A minibinder against a dioxygenase ferredoxin subunit

We begin with a 74-residue minibinder that lies against an exposed strand of its target, the ferredoxin subunit of 3-phenylpropionate/trans-cinnamate dioxygenase from Algoriphagus. Every structure and binding effect here is a prediction model's presumably reasonable guess, and none has been measured.

Here is the target: MKNFILPFPQTKLHEMFPEKEIRQVDLDGLKVGITRIGDEFFAFESTCPHRMTSLIPGDISEEKEVICPLHSYRFDLKTGAVKAGMCRELEIYPVEIVEEGLKISIPKVSN

And here is the starting design: QPDDVVRLPAFAFRDGDTVIFMTADGRELAFTTRDEVLAEARRTRDPRVRRALLRLAEQFGPDGKIDSDSFRLN

Folding the sequences together gives this model.
Amino acid sequence: MKNFILPFPQTKLHEMFPEKEIRQVDLDGLKVGITRIGDEFFAFESTCPHRMTSLIPGDISEEKEVICPLHSYRFDLKTGAVKAGMCRELEIYPVEIVEEGLKISIPKVSN
Amino acid sequence: QPDDVVRLPAFAFRDGDTVIFMTADGRELAFTTRDEVLAEARRTRDPRVRRALLRLAEQFGPDGKIDSDSFRLN
């Protein structure tokens, strides 16, 4: 695993990541979407597996799913499982709140 | 040993037409144009943060505004 630390004071967690809004960050060229639901953070690949559309302008459902804005495909934020649609699972990245900010874990697997 | 930990000197994200830039020492900056980013880079003494700002400036479109494409900054 390669771990990225996004630096910010813990007092700014909710301000920096508003409820159910999707932020995109660049982790050494990898585009990662991040959203917050309550005190939980979820990180995922920013591109919808179906048609390569950005998930960033998408929505977050009450069932903790990210909804692609193009065809309303739905992906579970914990597992990446397809809840609506027919495509591969969404890639999910572990997120941990740490003293320094957020730690996001990216697999080191190359093609 | 934490062999695979990358502590970013800064990171940025888009908030509408504004780019929010956060540094590891807790500075929060907001930019709407490439020229604003370049001006901040000229004032920045920390070489890691300055490089991050210069890379951020490269993500702005030819009109000097943030690209509306899904392609992510920095």

The binder's stretch from Asp4 to Leu8 makes backbone hydrogen bonds with target Asn3 and Ile5. Next to it, binder Phe11 rests on target Leu6, Pro7, Phe8 and Val25, while binder Phe13 and Met22 meet target Met16. Around the edge, binder Asp4, Arg7, Asp15 and Glu28 form salt bridges with target Lys108, Glu100, Arg23 and Lys12, respectively, and Glu28 also lies near the like charge of target Glu15. Each candidate changes the binder and is compared with the running best, initially this design.

1. We change Asp3 to Asn, Phe13 to Tyr and Asp67 to Glu. Phe13 lies against target Met16 and Arg23, and neither loop aspartate has a steady partner. Predicted affinity rises, and this becomes the running best. Tyr13 keeps the same neighbours, binder Asn3 grazes target Asn3, and Glu67 stays free. Elsewhere, binder Met22 reaches target Phe8, and binder Asp69 and Ser70 engage target Gln24. We cannot single out which change is responsible.

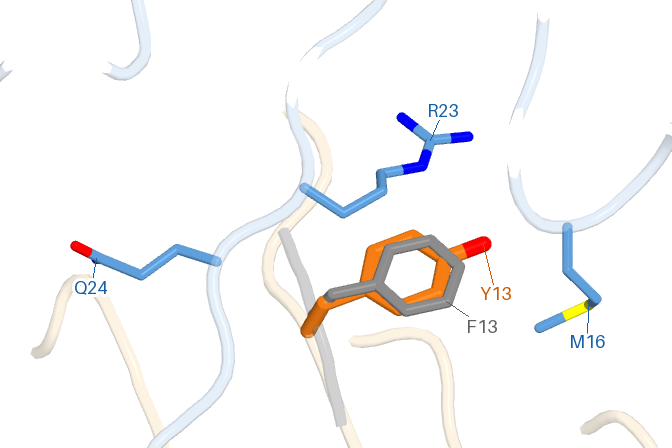
Binder Phe13 to Tyr beside target Met16, Arg23 and Gln24, with the old side chain gray, the new one orange and target residues blue. Here and below, any dashes link polar atoms that lie close in one sampled model; a bond that most other predictions lack is treated as absent in the text.

2. Binder Asn3, which just brushes target Asn3, becomes Glu. The change is predicted to be neutral, and we keep Asn. The glutamate finds no lasting partner, suggesting that this loop side chain matters little.

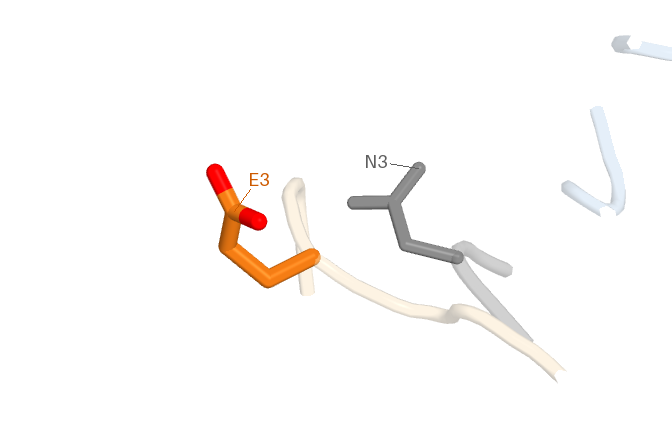
Binder Asn3 to Glu, with no target residue near enough to draw.

3. Now we take Asp15 to Lys and Asp69 to Asn. In the running best, Asp15 only skims target Arg23, and Asp69 has a backbone hydrogen bond to target Gln24. Predicted affinity holds level, so neither is kept. Lys15 has no steady contact, and Asn69 only brushes Gln24. Since even a charge reversal is tolerated, these peripheral contacts probably contribute little.

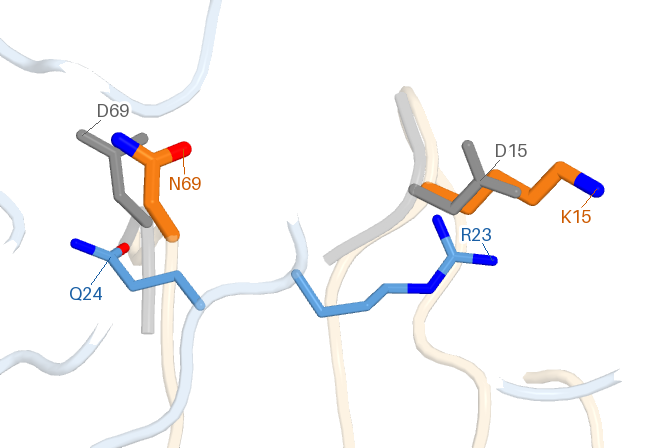
Binder Asp69 to Asn and Asp15 to Lys, with target Arg23 and Gln24.

4. Ala10, in a loop lightly touching target Pro7, becomes Val. By the model, this candidate is less likely to bind, and Ala stays. Val10 makes no steady contact, and binder Asn74 loses a hydrogen bond to target Asp28. The contacts explain little, though a branched side chain may suit this loop's shape poorly.

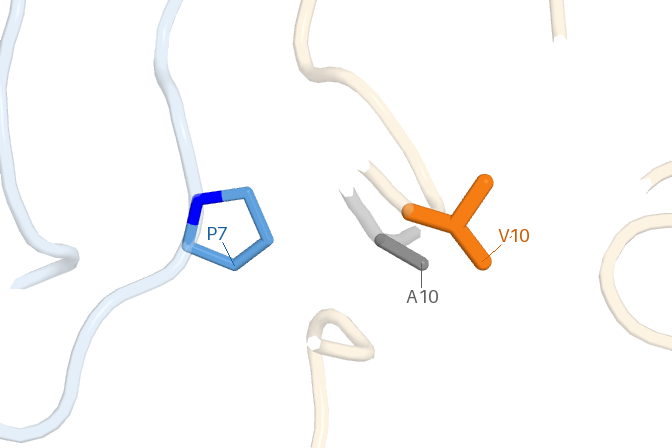
Binder Ala10 to Val, with target Pro7.

5. We change Arg72 to Lys. The arginine lies against target Asp26 and Asp28 and forms a salt bridge with the latter. The swap is predicted to be harmless but brings no gain, so Arg remains. Lys72 touches both aspartates and target Gly29 without the bridge. A long, positive side chain near this acidic patch may be enough.

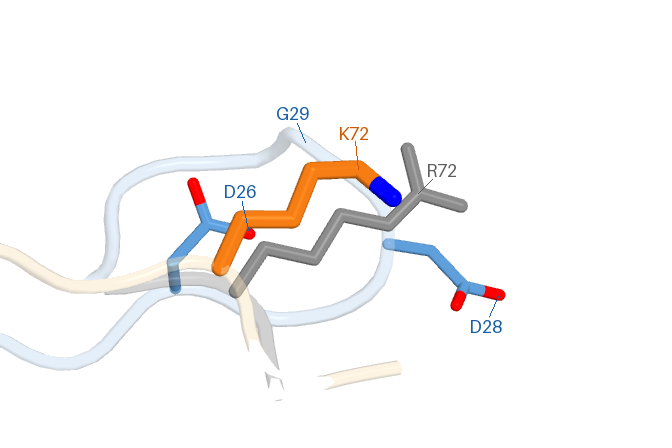
Binder Arg72 to Lys, with target Asp26, Asp28 and Gly29.

6. Next comes Leu8 to Ile. The leucine rests on target Phe4, and its backbone pairs with target Ile5. Predicted affinity is essentially unchanged, and we retain Leu. Ile8 preserves both interactions and adds target Leu6, while binder Arg7 loses its bridge to target Glu100. A similarly sized hydrophobic residue apparently does the same job.

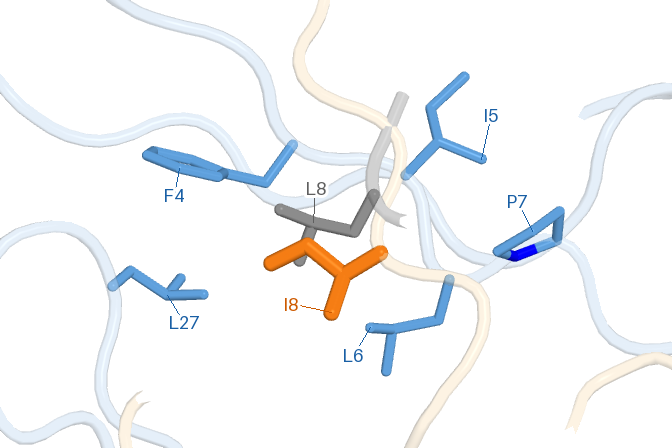
Binder Leu8 to Ile, with target Phe4, Ile5, Leu6, Pro7 and Leu27.

7. We change Phe11 to Tyr, at a position covering target Leu6, Pro7, Phe8 and Met16. Predicted affinity falls, so Phe stays. Tyr11 keeps Phe8 and Met16 but trades Leu6 and Pro7 for target Phe17 and Val25. The binder's first strand also loses contacts with target Asn3, Ile5 and Glu100. A hydroxyl is costly to bury without a partner, and it probably displaces the ring in this greasy patch.

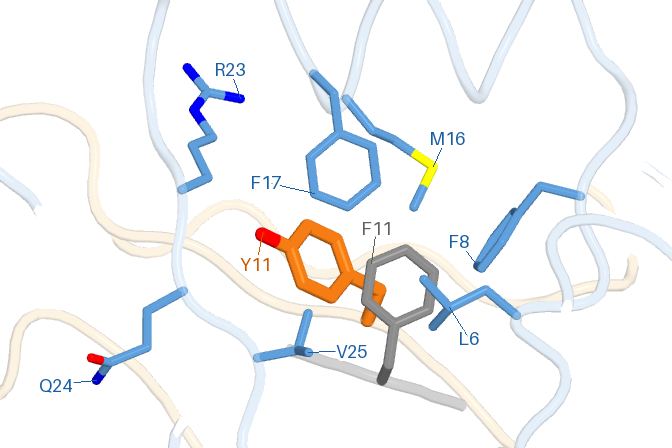
Binder Phe11 to Tyr, with target Leu6, Phe8, Met16, Phe17 and Val25 among the residues drawn.

8. This candidate combines Leu8 to Phe with Gly26 to Asp. Leu8 touches target Phe4 and pairs with target Ile5, while Gly26 skims target Pro9 and Lys12. The pair is predicted to be strongly deleterious and is dropped. The model cannot place the binder with confidence. A ring might crowd the strand pairing, or the fold might need glycine's flexibility, but we cannot separate the two.

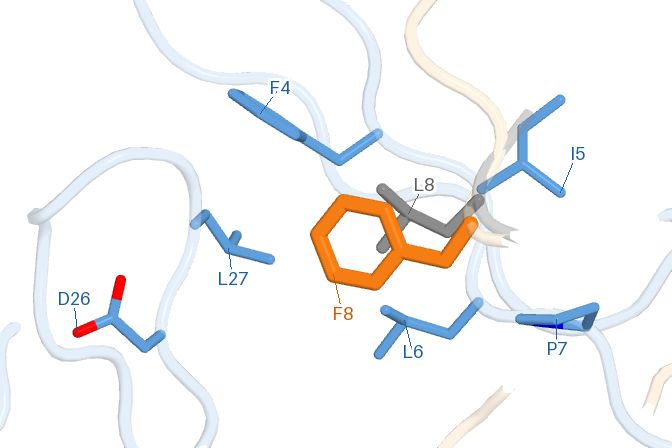
Binder Leu8 to Phe, with target Phe4, Ile5, Leu6, Pro7, Asp26 and Leu27.

9. We take Ala10 to Gly, Asp69 to Arg and Arg72 to Ile. The original residues, respectively, graze target Pro7, hydrogen-bond to target Gln24, and sit against target Asp26 and Asp28. The set is predicted to be harmful, and we leave it behind. The binder shifts: Arg69 pairs with the Gln24 backbone and reaches target Ile56, Gly10 still grazes Pro7, and Ile72 has no steady partner. Binder Leu8, Phe11 and Tyr13 lose target Phe4, Leu6 and Met16, respectively. The new peripheral contacts probably fail to repay that lost central packing.

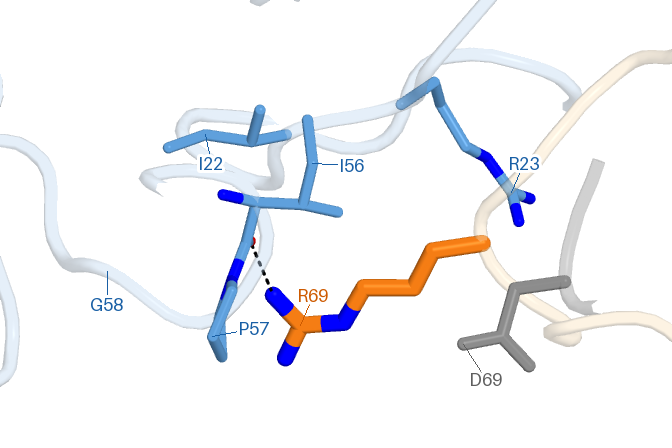
Binder Asp69 to Arg, with target Ile22, Arg23, Ile56, Pro57 and Gly58, and the old binder overlaid on the new pose.

10. Here the changes are Arg7 to Ala, Met22 to Phe and Phe71 to Val. Arg7 rests on target Ile5 and bridges to target Glu100, Met22 meets target Phe8 and Met16, and Phe71 brushes target Asp26. Predicted affinity falls sharply, and none is kept. No reliable pose emerges. The lost bridge, a rigid ring at position 22 or disturbed packing within the binder could each contribute.

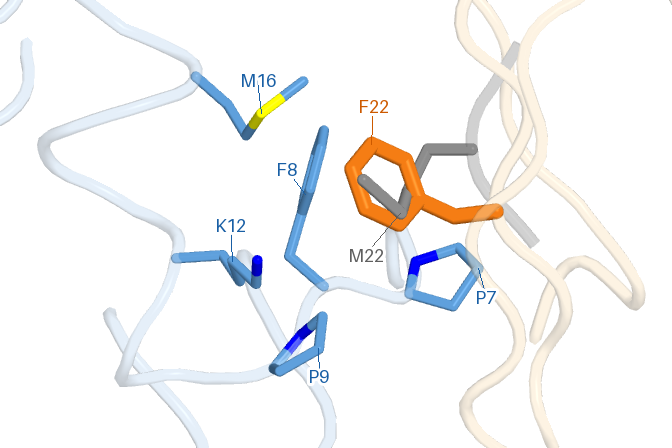
Binder Met22 to Phe, with target Pro7, Phe8, Pro9, Lys12 and Met16.

11. We change Ala10 to Leu, Phe11 to Lys and Phe71 to Met. Ala10 and Phe71 lightly touch target Pro7 and Asp26, and Phe11 covers target Leu6, Pro7, Phe8 and Met16. The model finds this candidate far less likely to bind, so the running best stands. The binder's placement is too uncertain to read contacts from. Putting a charge in the hydrophobic patch is a plausible cause, although that change is not tested alone.

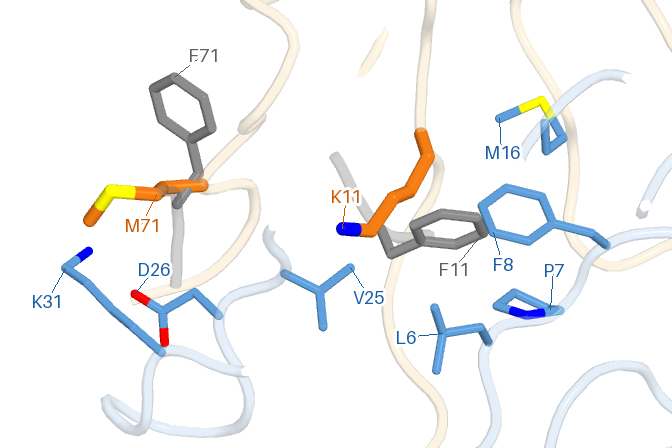
Binder Phe11 to Lys and Phe71 to Met, with target Leu6, Pro7, Phe8, Met16, Val25, Asp26 and Lys31.

12. Tyr13, lying against target Met16 and Arg23, goes back to Phe. This is predicted to be beneficial, and we carry it forward. Phe13 has the same partners, so the contacts do not explain the gain; perhaps the hydroxyl was doing no useful work. It also suggests that candidate 1 owed its advance to something other than tyrosine.

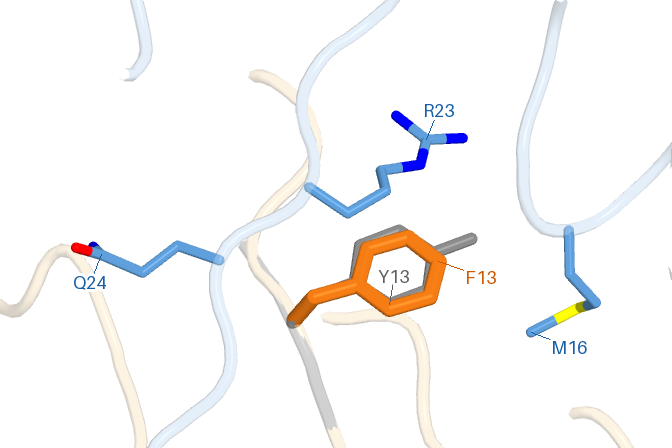
Binder Tyr13 to Phe, with target Met16, Arg23 and Gln24.

13. We change Met22, which touches target Phe8 and Met16, to Ala. Predicted affinity rises, giving us a new running best. Ala22 still meets Phe8, and binder Phe11 now reaches target Phe17, although binder Glu28 loses its bridge to target Lys12 and binder Leu8 and Ala24 give up some packing. A smaller side chain may let the two surfaces settle together, which would also fit the result of candidate 10, with its Phe here.

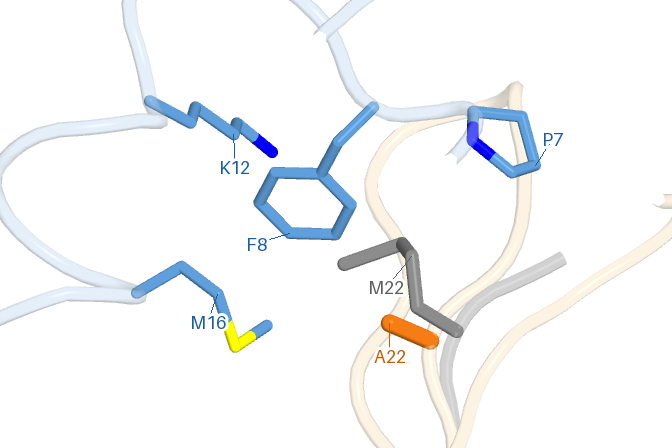
Binder Met22 to Ala, with target Pro7, Phe8, Lys12 and Met16.

14. Now we combine Gln1 to His, Val6 to Tyr and Phe13 to Trp. Gln1 has a backbone hydrogen bond to target Lys108, Val6 pairs with target Asn3 and Ile5 and touches target Phe4, and Phe13 meets target Met16 and Arg23. Together they are predicted to be deleterious, and we keep none. All those contacts persist and Tyr6 adds target Lys2, but binder Pro2 loses its backbone bond to target Met1. The cause is unclear, though tryptophan may be too bulky.

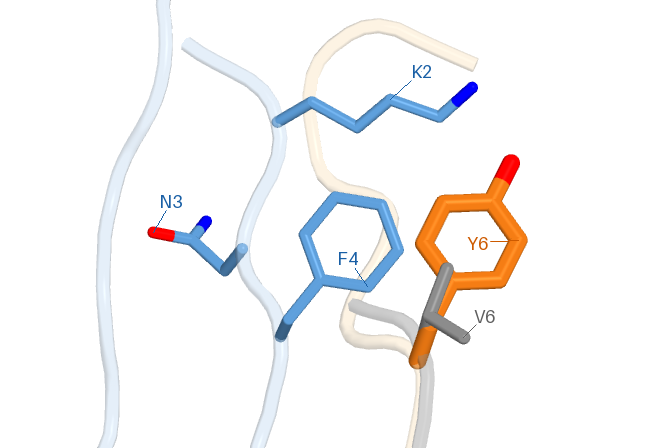
Binder Val6 to Tyr, with target Lys2, Asn3 and Phe4.

15. Asp25, in a loop that skims target Pro9, becomes Ala. By the model, binding is about as likely as before, and Asp stays. Alanine makes the same glancing contact, so the charge seems unimportant here.

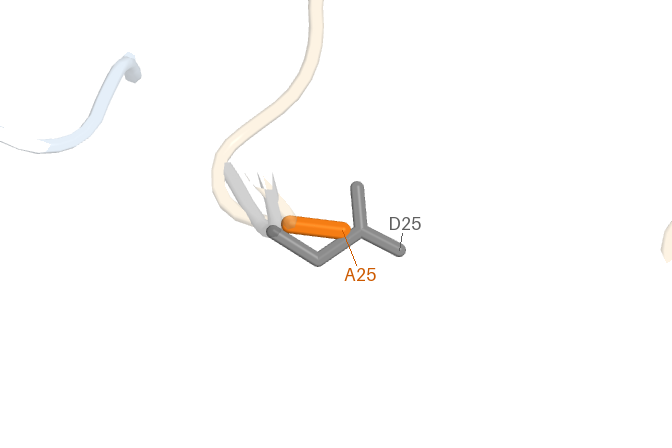
Binder Asp25 to Ala, with no target residue in drawing range.

16. We take Phe13 to Tyr and Glu28 to Arg. Both old residues touch target Met16, and Phe13 also meets target Arg23. The pair is predicted to be helpful and becomes the running best. The packing at both positions remains, and Tyr13 now hydrogen-bonds to the Met16 backbone, though binder Phe11 loses target Phe8. The hydroxyl has a partner it lacked earlier, and Arg28 may relieve repulsion near target Glu15. Either could account for the gain.

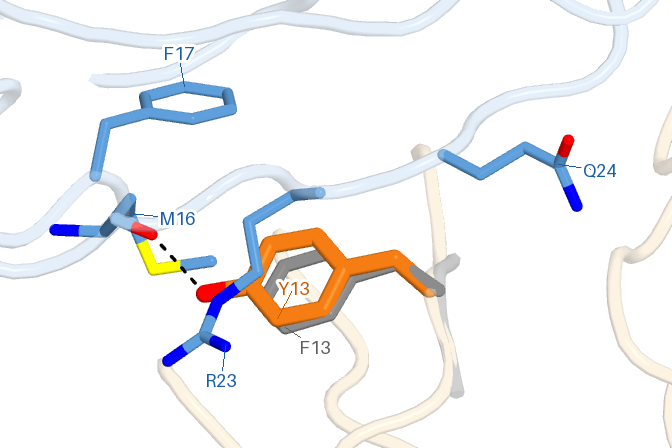
Binder Phe13 to Tyr, with target Met16, Phe17, Arg23 and Gln24.

17. We change Val6 to Tyr on its own. The valine touches target Phe4 and pairs with target Asn3 and Ile5. The effect is predicted to be neutral, so Val remains. Tyr6 keeps those interactions and adds target Lys2. This position probably works mainly through its backbone, which makes it a less likely culprit in candidate 14.

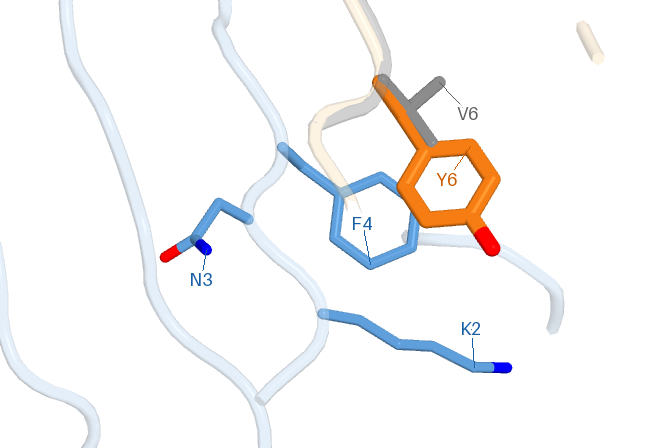
Binder Val6 to Tyr, with target Lys2, Asn3 and Phe4.

18. This candidate carries Phe11 to Trp and Ala22 to Tyr. Phe11 covers target Leu6, Pro7, Met16 and Phe17, and Ala22 meets target Phe8 and Met16. Predicted affinity falls steeply, and both are discarded. Trp11 adds target Val25 and a hydrogen bond to the Pro7 backbone, but Tyr22 loses Phe8, binder Tyr13 comes away from Met16, and binder Leu8 leaves target Phe4. The enlarged rings probably overfill the interface, though we cannot divide the blame.

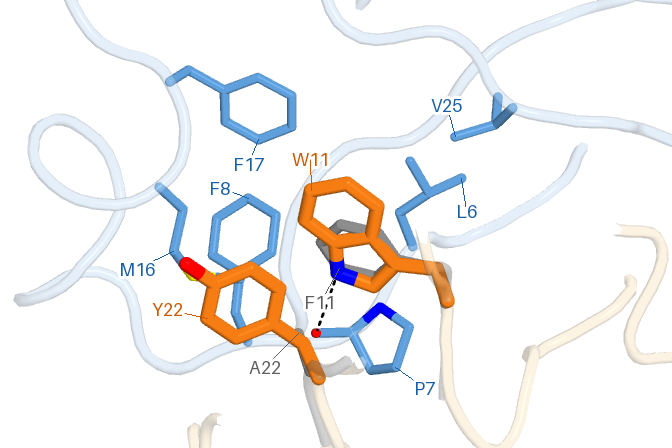
Binder Phe11 to Trp and Ala22 to Tyr, with target Leu6, Pro7, Phe8, Met16, Phe17 and Val25.

The overall best is candidate 16: QPNDVVRLPAFAYRDGDTVIFATADGRRLAFTTRDEVLAEARRTRDPRVRRALLRLAEQFGPDGKIESDSFRLN

It differs from the start by Asp3 to Asn, Phe13 to Tyr, Met22 to Ala, Glu28 to Arg and Asp67 to Glu. Its interface is modelled with confidence, and its predicted affinity is far higher than the starting design's.

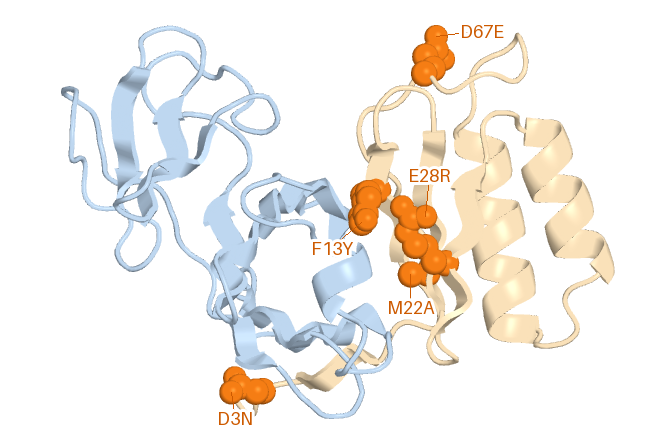
The final complex, with the target pale blue, the binder pale orange and side chains that differ from the start as orange spheres.

So what does this target want? The predictions favor a binder strand, residues 4 to 8, paired with the backbone of target Asn3 and Ile5, with Leu or Ile at position 8 against target Phe4. They favor Phe at binder position 11, on the hydrophobic patch of target Leu6, Pro7, Met16 and Phe17. Around target Met16, they favor a small Ala at binder position 22 and Phe or Tyr at 13, with Tyr appearing in the best design alongside Arg28 and with its hydroxyl bonded.

At the rim, the best design sets binder Asp4, Arg7, Asp15 and Arg72 opposite target Lys108, Glu100, Arg23 and Asp28, although the bridges from positions 15 and 72 look dispensable. The predictions argue against Val at binder position 10 and Tyr at 11 and, from combined changes only, against a charge or Trp at 11 and rings at 8 or 22. Above all, they disfavor extra contacts that come at the expense of the central packing.